The starting design is an 86-residue minibinder that lays six β-strands against the cupin type-1 domain of the probable oxalate decarboxylase ARB_04859 from Arthroderma benhamiae. All structures and binding effects described here are computed rather than measured.

Target sequence: FHISNAPEIQVPGGGGTIQVVDSKNFPVSKTIACAVVRLKPGGMRELHWHPTAEEWLYFHSGNARATVYIGGGLARTFDFTAGDAGVFPDNSGHYIENTSETEELIYLELYKADRVADVSLSQWLALTPSDIAAAAINVPIEVIE

Starting binder sequence: GRRRVRVIELDYDYDEDDGSYSYLYLYVYEDDDGNTLVVVDYYEYDGGDEEYTFIYFLFTPDDIYIYLIIYDSDGDVYSLFRRFRR

A model of the two together, with the target as the first chain:
């Protein structure tokens, strides 16, 4: 195989970038997927979850805060700094924010899966019929559309 | 310059029912020039086939490099290289 570009995905709102290596751009990678995430100062990886795999994390640089939502109305909030590692259980909603006002946050994501697959709040709302989405967050349907 | 080495066991998983087995380790090497090498050491055996994957993330002051190597159960080797500007 040859050198290829990993796709660069923009974090919604322009807060950073995600570079993914999985079976979509490297077909022989069937057992592990990875990503490099970079968040600008104050940037955030919006609330999302991974239905297919646990997420292992390694924080290369910067400062982060994450909240992980584990069913039954339970949540845990953690702070991370350079050199820290973590894990988010599969199907647990979470966000990650860069808590530094000046430094970029760079961290790695690892998944025991062939693809990085996630479901985000914005994607969930966009895929939900507009009347249901509007009712769920109590706004006029014109706001959703 | 000096080097700092850390070993982090992220996961180890063994299934007694079918003998499948995997591990996920990180090796983190740092030097005094601002370079960090993170090596992902991943192995999986599913009861019939095995696969080794190594991912090298090299962080330099200017760039991020990814080099991924897979050794499959047939003995074939596959690799991917990627460079990102920081």
């Amino acid at each position: 195989f040859h050198i290829s570009n990993a796709p660069e995905i923009q974090v919604p709102g322009g807060g950073g970038t995600i570079q993914v290596v999985d079976s979509k751009n490297f077909p022989v990678s069937k057992t592990i997927a990875c990503a490099v995430v970079r968040l600008k100062p104050g940037g955030m990886r919006e609330l999302h979850w991974h239905p297919t795999a646990e997420e292992w994390l390694y924080f290369h640089s910067g400062n982060a805060r994450a909240t992980v939502y584990i069913g039954g109305g339970l949540a845990r909030t953690f702070d991370f700094t350079a050199g820290d590692a973590g894990v988010f259980p599969d199907n647990s909603g979470h966000y990650i924010e860069n808590t530094s006002e000046t430094e970029e946050l760079i961290y790695l994501e690892l998944y025991k899966a062939d693809r990085v697959a996630d479901v985000s709040l914005s994607q969930w709302l966009a895929l939900t019929p507009s009347d249901i989405a509007a009712a769920a967050i109590n706004v006029p349907i014109e706001v959703i559309e | 310059g000096r080097r700092r080495v850390r070993v982090i066991e992220l996961d180890y998983d063994y299934d007694e029912d079918d003998g499948s087995y995997s591990y996920l380790y990180l090796y983190v090497y740092e030097d005094d020039d601002g370079n960090t090498l993170v090596v992902v050491d991943y192995y999986e055996y599913d009861g019939g086939d095995e696969e080794y994957t190594f991912i090298y993330f090299l962080f330099t002051p200017d760039d991020i490099y990814i080099y991924l190597i897979i050794y499959d159960s047939d003995g074939d080797v596959y690799s991917l290289f990627r460079r990102f500007r920081r």

The centre of the interface is largely nonpolar. Binder residues I8, L10, L24, L26, V28, V38 and V40 cover target W56, Y58, L108 and L110, while binder F57 rests on target C34, V36 and L108, and binder F59 on target H60 and L108. The last two strands extend over target V21 and F26. On one flank, binder D11 and D13 form salt bridges with target K112. Each variant is compared with its parent sequence, the best design at that point.

The first variant combines V38I with L80E and is predicted to be neutral. Isoleucine at position 38, in strand 3, meets target Y58 and L108 just as valine does. In strand 6, L80 lies against target I3, V21 and F26, whereas glutamate retains only F26 and adds a hydrogen bond to target S4. New polar contacts may offset the reduced packing, although several other interactions also shift. Neither substitution is kept.

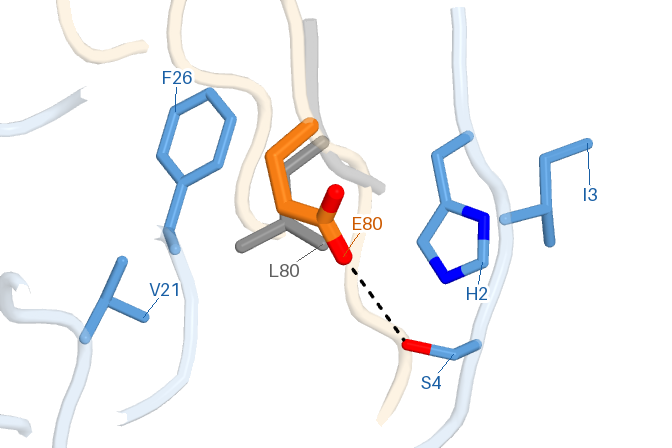
L80E beside target I3, S4, V21 and F26, with the old side chain in gray, the new one in orange and target residues in blue. These views use one predicted model apiece and draw its polar contacts as dashes; the text goes by what most predictions agree on, which may be fewer bonds.

With R6I and L10M, both in strand 1, predicted binding is essentially unchanged. Isoleucine cannot make the hydrogen bond from R6 to the backbone of target G83 and finds no lasting partner, while methionine takes over the contact of L10 with target W56. The bond to G83 may therefore be dispensable, unless the methionine masks its loss. The parent sequence stays the same.

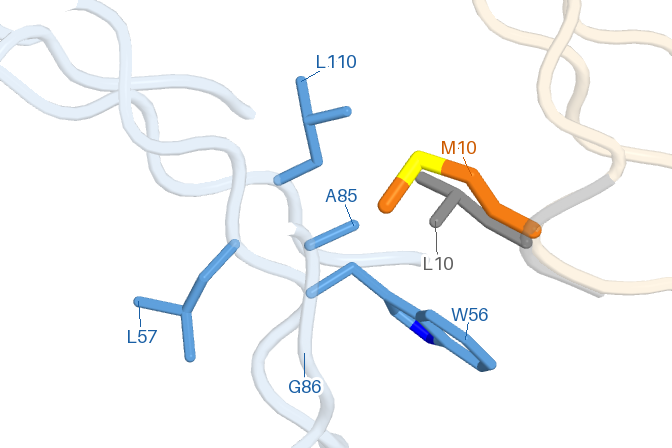
L10M with target W56, A85 and L110.

The variant carrying V28L and V40W ranks lower. Position 28 in strand 2 stays on target Y58. In strand 3, V40 touches target L110, and tryptophan reaches target W56 and L57 as well, but binder I8 loses target Y58 and binder S22 loses its hydrogen bond to target K112. The bulky indole plausibly displaces its neighbours, though its effect is not separated from that of V28L. Both are discarded.

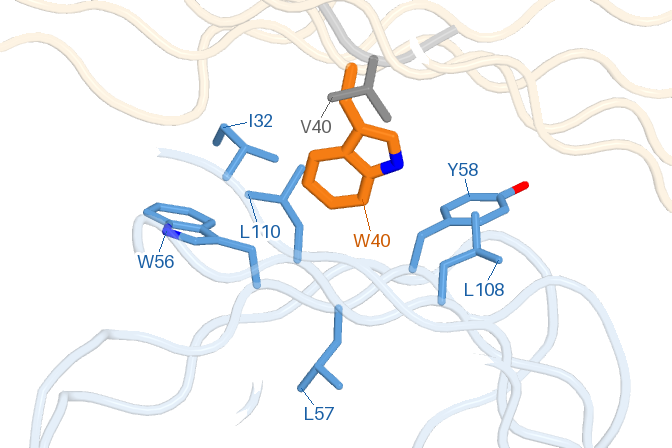
V40W among target W56, L57, Y58 and L110.

L80R, tested alone, is predicted to be deleterious and is not retained. Arginine hydrogen bonds to target N25 and stays against F26, but leaves target I3 and V21. Because glutamate gives up the same contacts in a neutral variant, lost packing is an incomplete explanation. The length or positive charge of arginine may also matter, perhaps because binder R82 lies nearby.

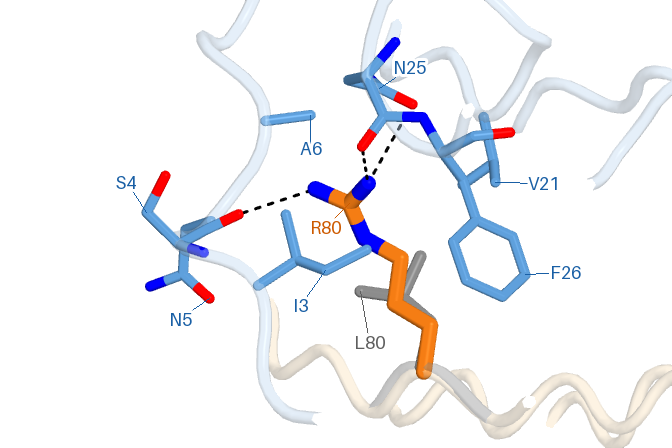
L80R with target I3, V21, N25 and F26.

Together, F59T and L80H are predicted to destabilize the complex. In strand 4, threonine forms a hydrogen bond to target H60 but does not reach target L108 as F59 does, and binder V38 also loses L108. Histidine at position 80 preserves contact with target V21 and F26 but not I3. Poorer coverage of L108 is a likely contributor, although either substitution could be responsible, and the pair is dropped.

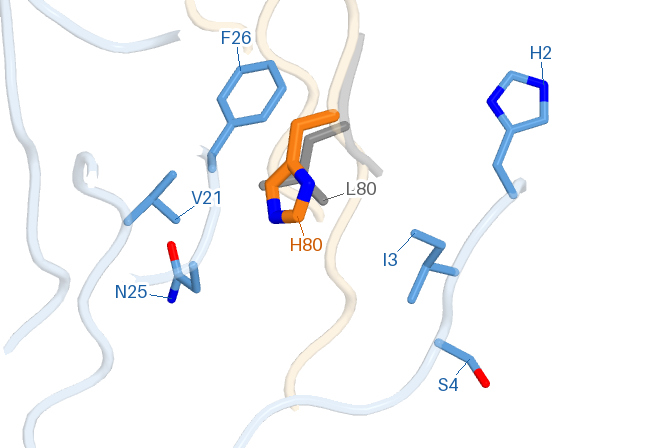
L80H near target I3, V21 and F26.

The single substitution F59R ranks far lower and is rejected. Phenylalanine spans target H60 and L108, whereas the arginine cannot be placed reliably, so there are no new contacts to interpret. A reasonable inference is that a flexible, charged side chain is a poor replacement for an aromatic ring on this partly nonpolar surface.

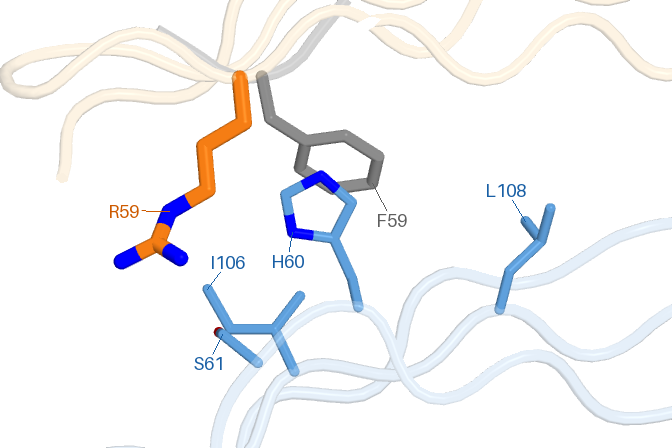
F59R with target H60, I106 and L108.

For V38A with F57D, predicted binding is weaker. Alanine no longer holds the contacts of V38 with target Y58 and L108. Aspartate in strand 4 keeps L108 but loses target C34 and V36, which F57 covers. Both substitutions remove nonpolar bulk from the centre, and a carboxylate beside leucine probably pays a penalty for shedding water. The starting design remains the parent sequence.

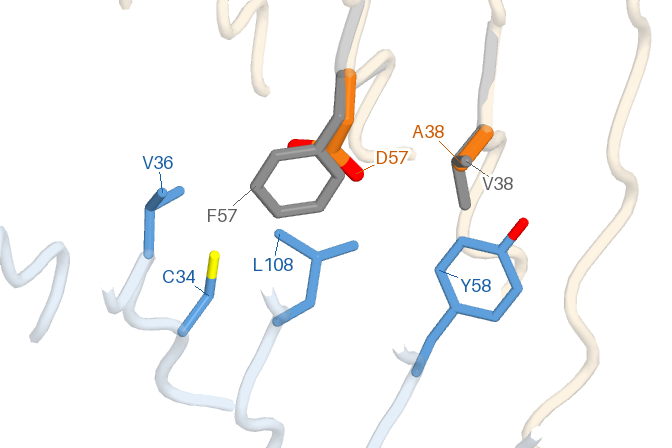
F57D and V38A opposite target C34, V36, Y58 and L108.

S22D and L24M, both in strand 2, are predicted to be beneficial. The hydrogen bond from serine to target K112 becomes a salt bridge, and methionine occupies the place of leucine on target W56 and L110. Further away, binder F59 gains target I106 and binder I66 gains target V36. Charge pairing and a more adaptable nonpolar side chain could each contribute. Both substitutions enter the parent sequence.

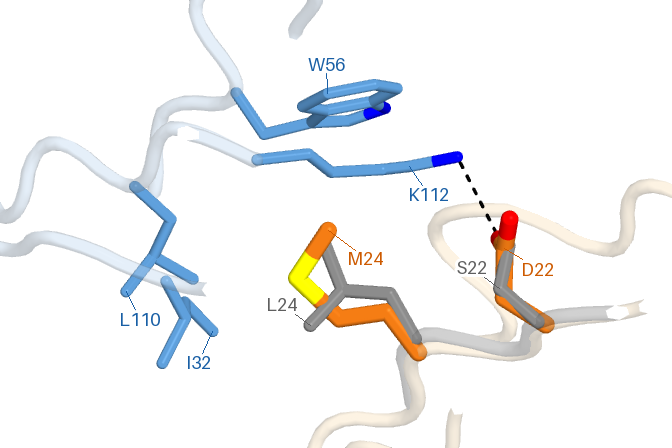
L24M and S22D facing target W56, L110 and K112.

L68M is superior to this new parent by the score. The leucine in strand 5 contacts target F26, and methionine extends to target V21 as well. Here the gain belongs to a single substitution, probably because a longer, unbranched side chain conforms better to this hydrophobic patch. M68 is carried forward with D22 and M24.

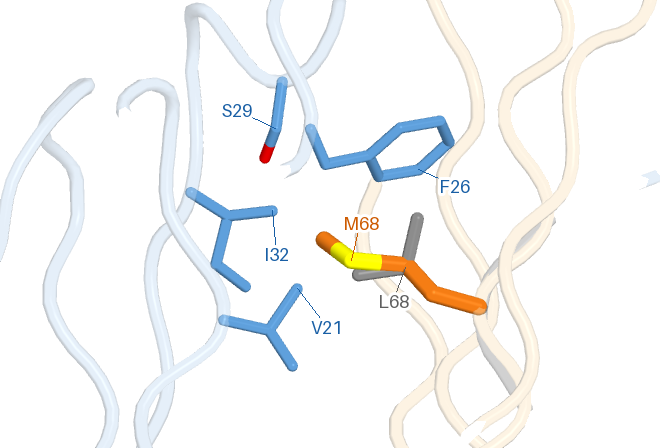
L68M beside target V21 and F26.

Combining M24I with Y42D makes predicted binding much weaker. Isoleucine leaves target W56 and L110 and touches K112 instead. In strand 3, Y42 lies across target T31, I32 and K112, while aspartate keeps I32, loses T31 and forms a salt bridge to K112. Binder E44 also gains a salt bridge to that lysine. Extra charge pairing apparently cannot replace the packing lost at the two positions, and neither substitution is adopted.

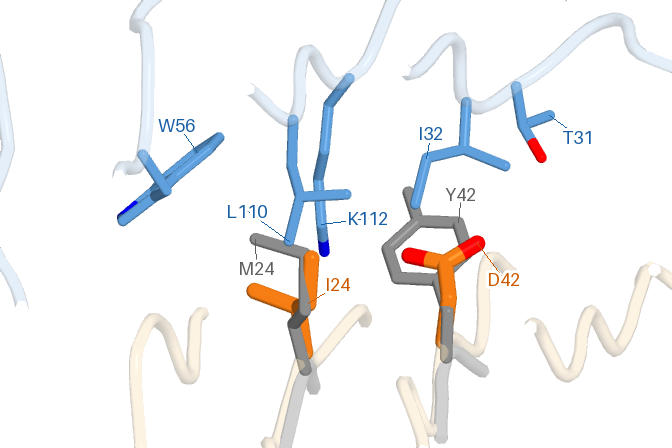
Y42D and M24I with target T31, I32, W56, L110 and K112.

The D11S and F84Y variant ranks about level with the parent sequence, which is retained. Serine stays against target W56 and replaces the salt bridge to target K112 with a hydrogen bond. In strand 6, tyrosine adds target A6 and E8 to the contact that F84 makes with Q19, while binder L10 loses a backbone hydrogen bond to W56. These effects may be individually small, or they may cancel.

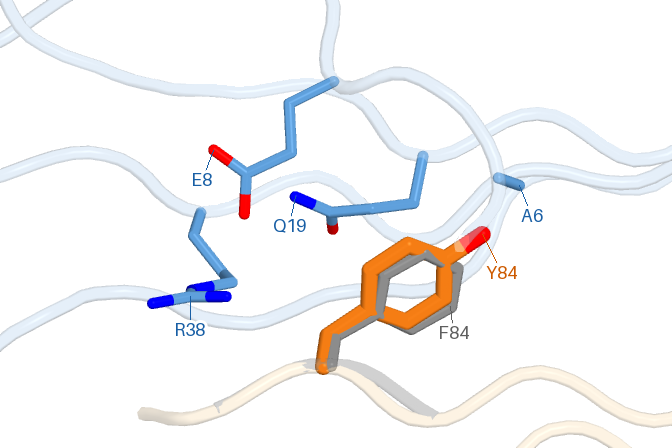
F84Y near target A6, E8, Q19 and R38.

I66S together with F84A is predicted to be strongly deleterious. I66 in strand 5 sits on target V21 and V36, and serine maintains neither contact. Alanine only grazes target Q19 and R38, where phenylalanine rests against Q19. Shortening both side chains probably leaves this region poorly filled, but the cost cannot be divided between them. The variant is set aside.

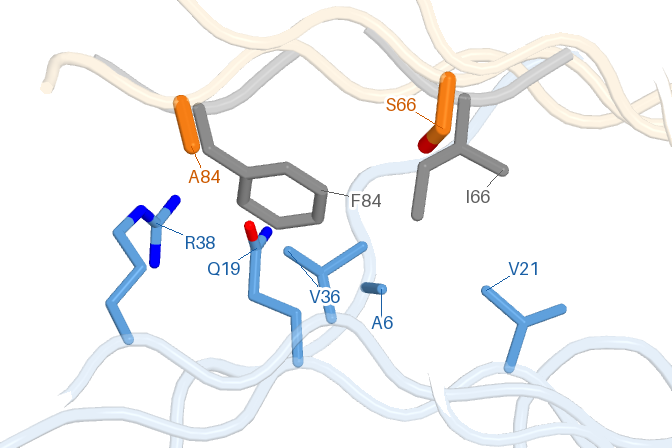
F84A and I66S opposite target Q19, V21, V36 and R38.

The pair D13P and F59Y is inferior by the score and is not kept. D13 makes only marginal contact with target K112 in this parent, and proline has no stable contact. Tyrosine remains on target H60 but loses the contacts of F59 with target I106 and L108, while binder M24 and V38 lose target L110 and L108, respectively. New hydrogen bonds from binder R83 to target N5 and A6 evidently do not compensate. The hydroxyl may shift the ring, or proline may distort strand 1.

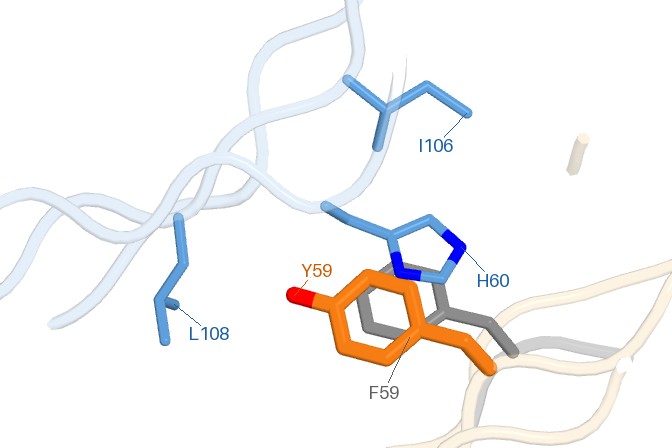
F59Y with target H60, I106 and L108.

R82Q is predicted to be neutral. Arginine in strand 6 touches target A6 and N25, and glutamine keeps only A6. Neither the positive charge nor the N25 contact appears to contribute much at this position. The parent sequence keeps its arginine.

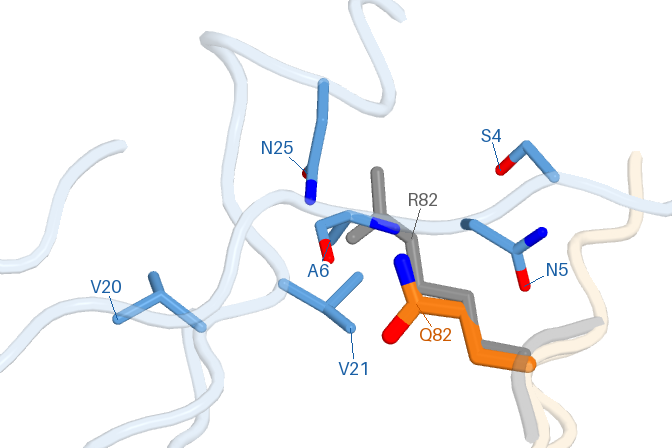
R82Q near target A6 and N25.

T36E and E44Y, both in strand 3, are predicted to stabilize the complex. T36 simply touches target H60, whereas the longer glutamate lies against both target Y58 and H60 and hydrogen bonds to each. Tyrosine at position 44 retains contact with target T31. In addition, binder Y42 gains a hydrogen bond to the T31 backbone, and binder R86 gains one to H60. The polar network around H60 is a plausible explanation, but E44Y may contribute too. Both join the parent sequence.

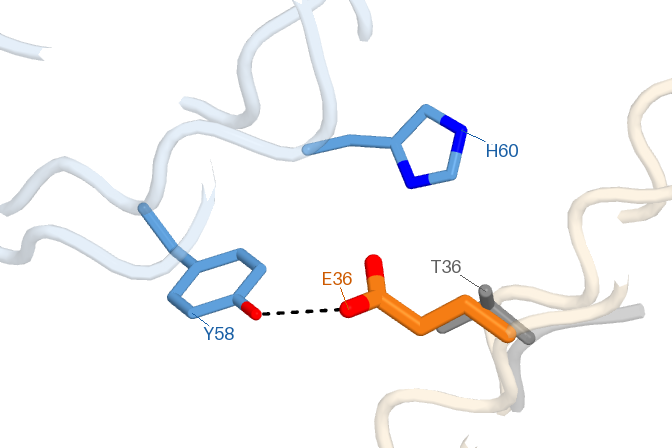
T36E facing target Y58 and H60.

With M24Y and S79D, the design ranks lower. Tyrosine hydrogen bonds to target W56 and lies against W56 and K112, but gives up the contact of methionine with target L110. In strand 6, the backbone hydrogen bond between S79 and target H2 gives way to a contact between aspartate and target F1. Either loss could account for the result, and the parent sequence is unchanged.

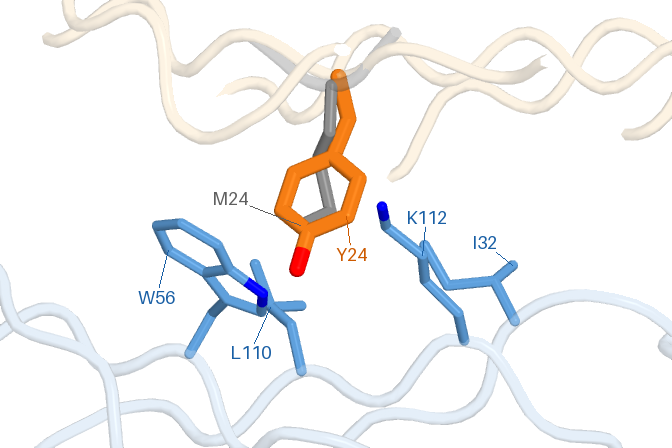
M24Y among target W56, L110 and K112.

L26M with F59N is predicted to destabilize the complex markedly and is rejected. Methionine preserves the contact of L26 with target Y58, but asparagine retains only target H60, losing I106 and L108. Binder D22 also loses its packing against target K112, and binder Y42 its hydrogen bond to target T31. The pattern agrees with the other replacements of F59, although an effect of L26M cannot be excluded.

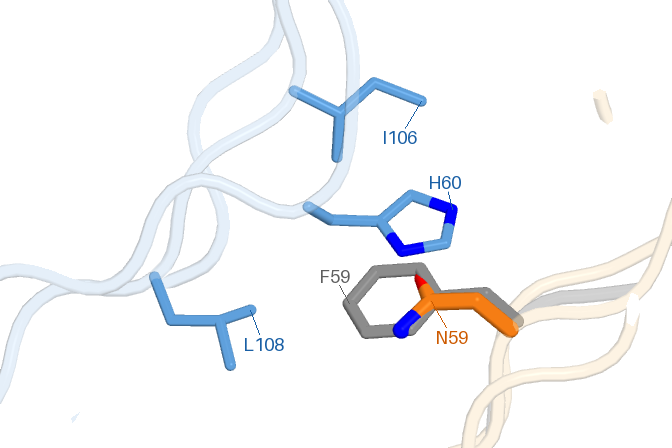
F59N with target H60, I106 and L108.

The best design overall carries S22D, L24M, T36E, E44Y and L68M. It ranks far higher than the starting design, and its interface is predicted with confidence.

Final binder sequence: GRRRVRVIELDYDYDEDDGSYDYMYLYVYEDDDGNELVVVDYYYYDGGDEEYTFIYFLFTPDDIYIYMIIYDSDGDVYSLFRRFRR

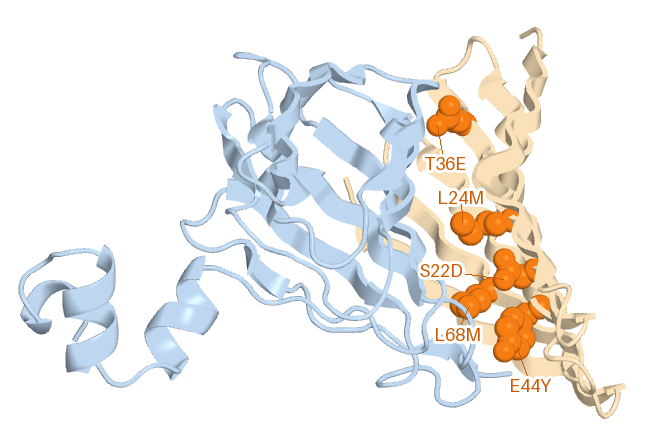
The final complex, with the target in pale blue, the binder in pale orange and side chains that differ from the start as orange spheres.

Against this target, the predictions favor a closely fitted nonpolar sheet face with polar partners at its margins. The clearest requirement is phenylalanine at binder position 59, over target H60, I106 and L108. Every variant replacing it ranks lower, although only arginine is tested alone. Methionine is preferred to leucine at position 68, beside target F26. Paired substitutions suggest keeping methionine at 24 on target W56 and L110, valine or isoleucine at 38, a compact residue at 40, isoleucine at 66, and aromatic rings at 42, 57 and 84.

At the margins, the favored design has aspartate at binder position 22 for target K112, glutamate at 36 for target Y58 and H60, and tyrosine at 44 over target T31. Binder positions 6, 11 and 82 appear more permissive. The predictions argue against arginine at 80, against large rings at 24 or 40, and above all against exchanging the central packing residues for small or charged ones, even when a new hydrogen bond or salt bridge results.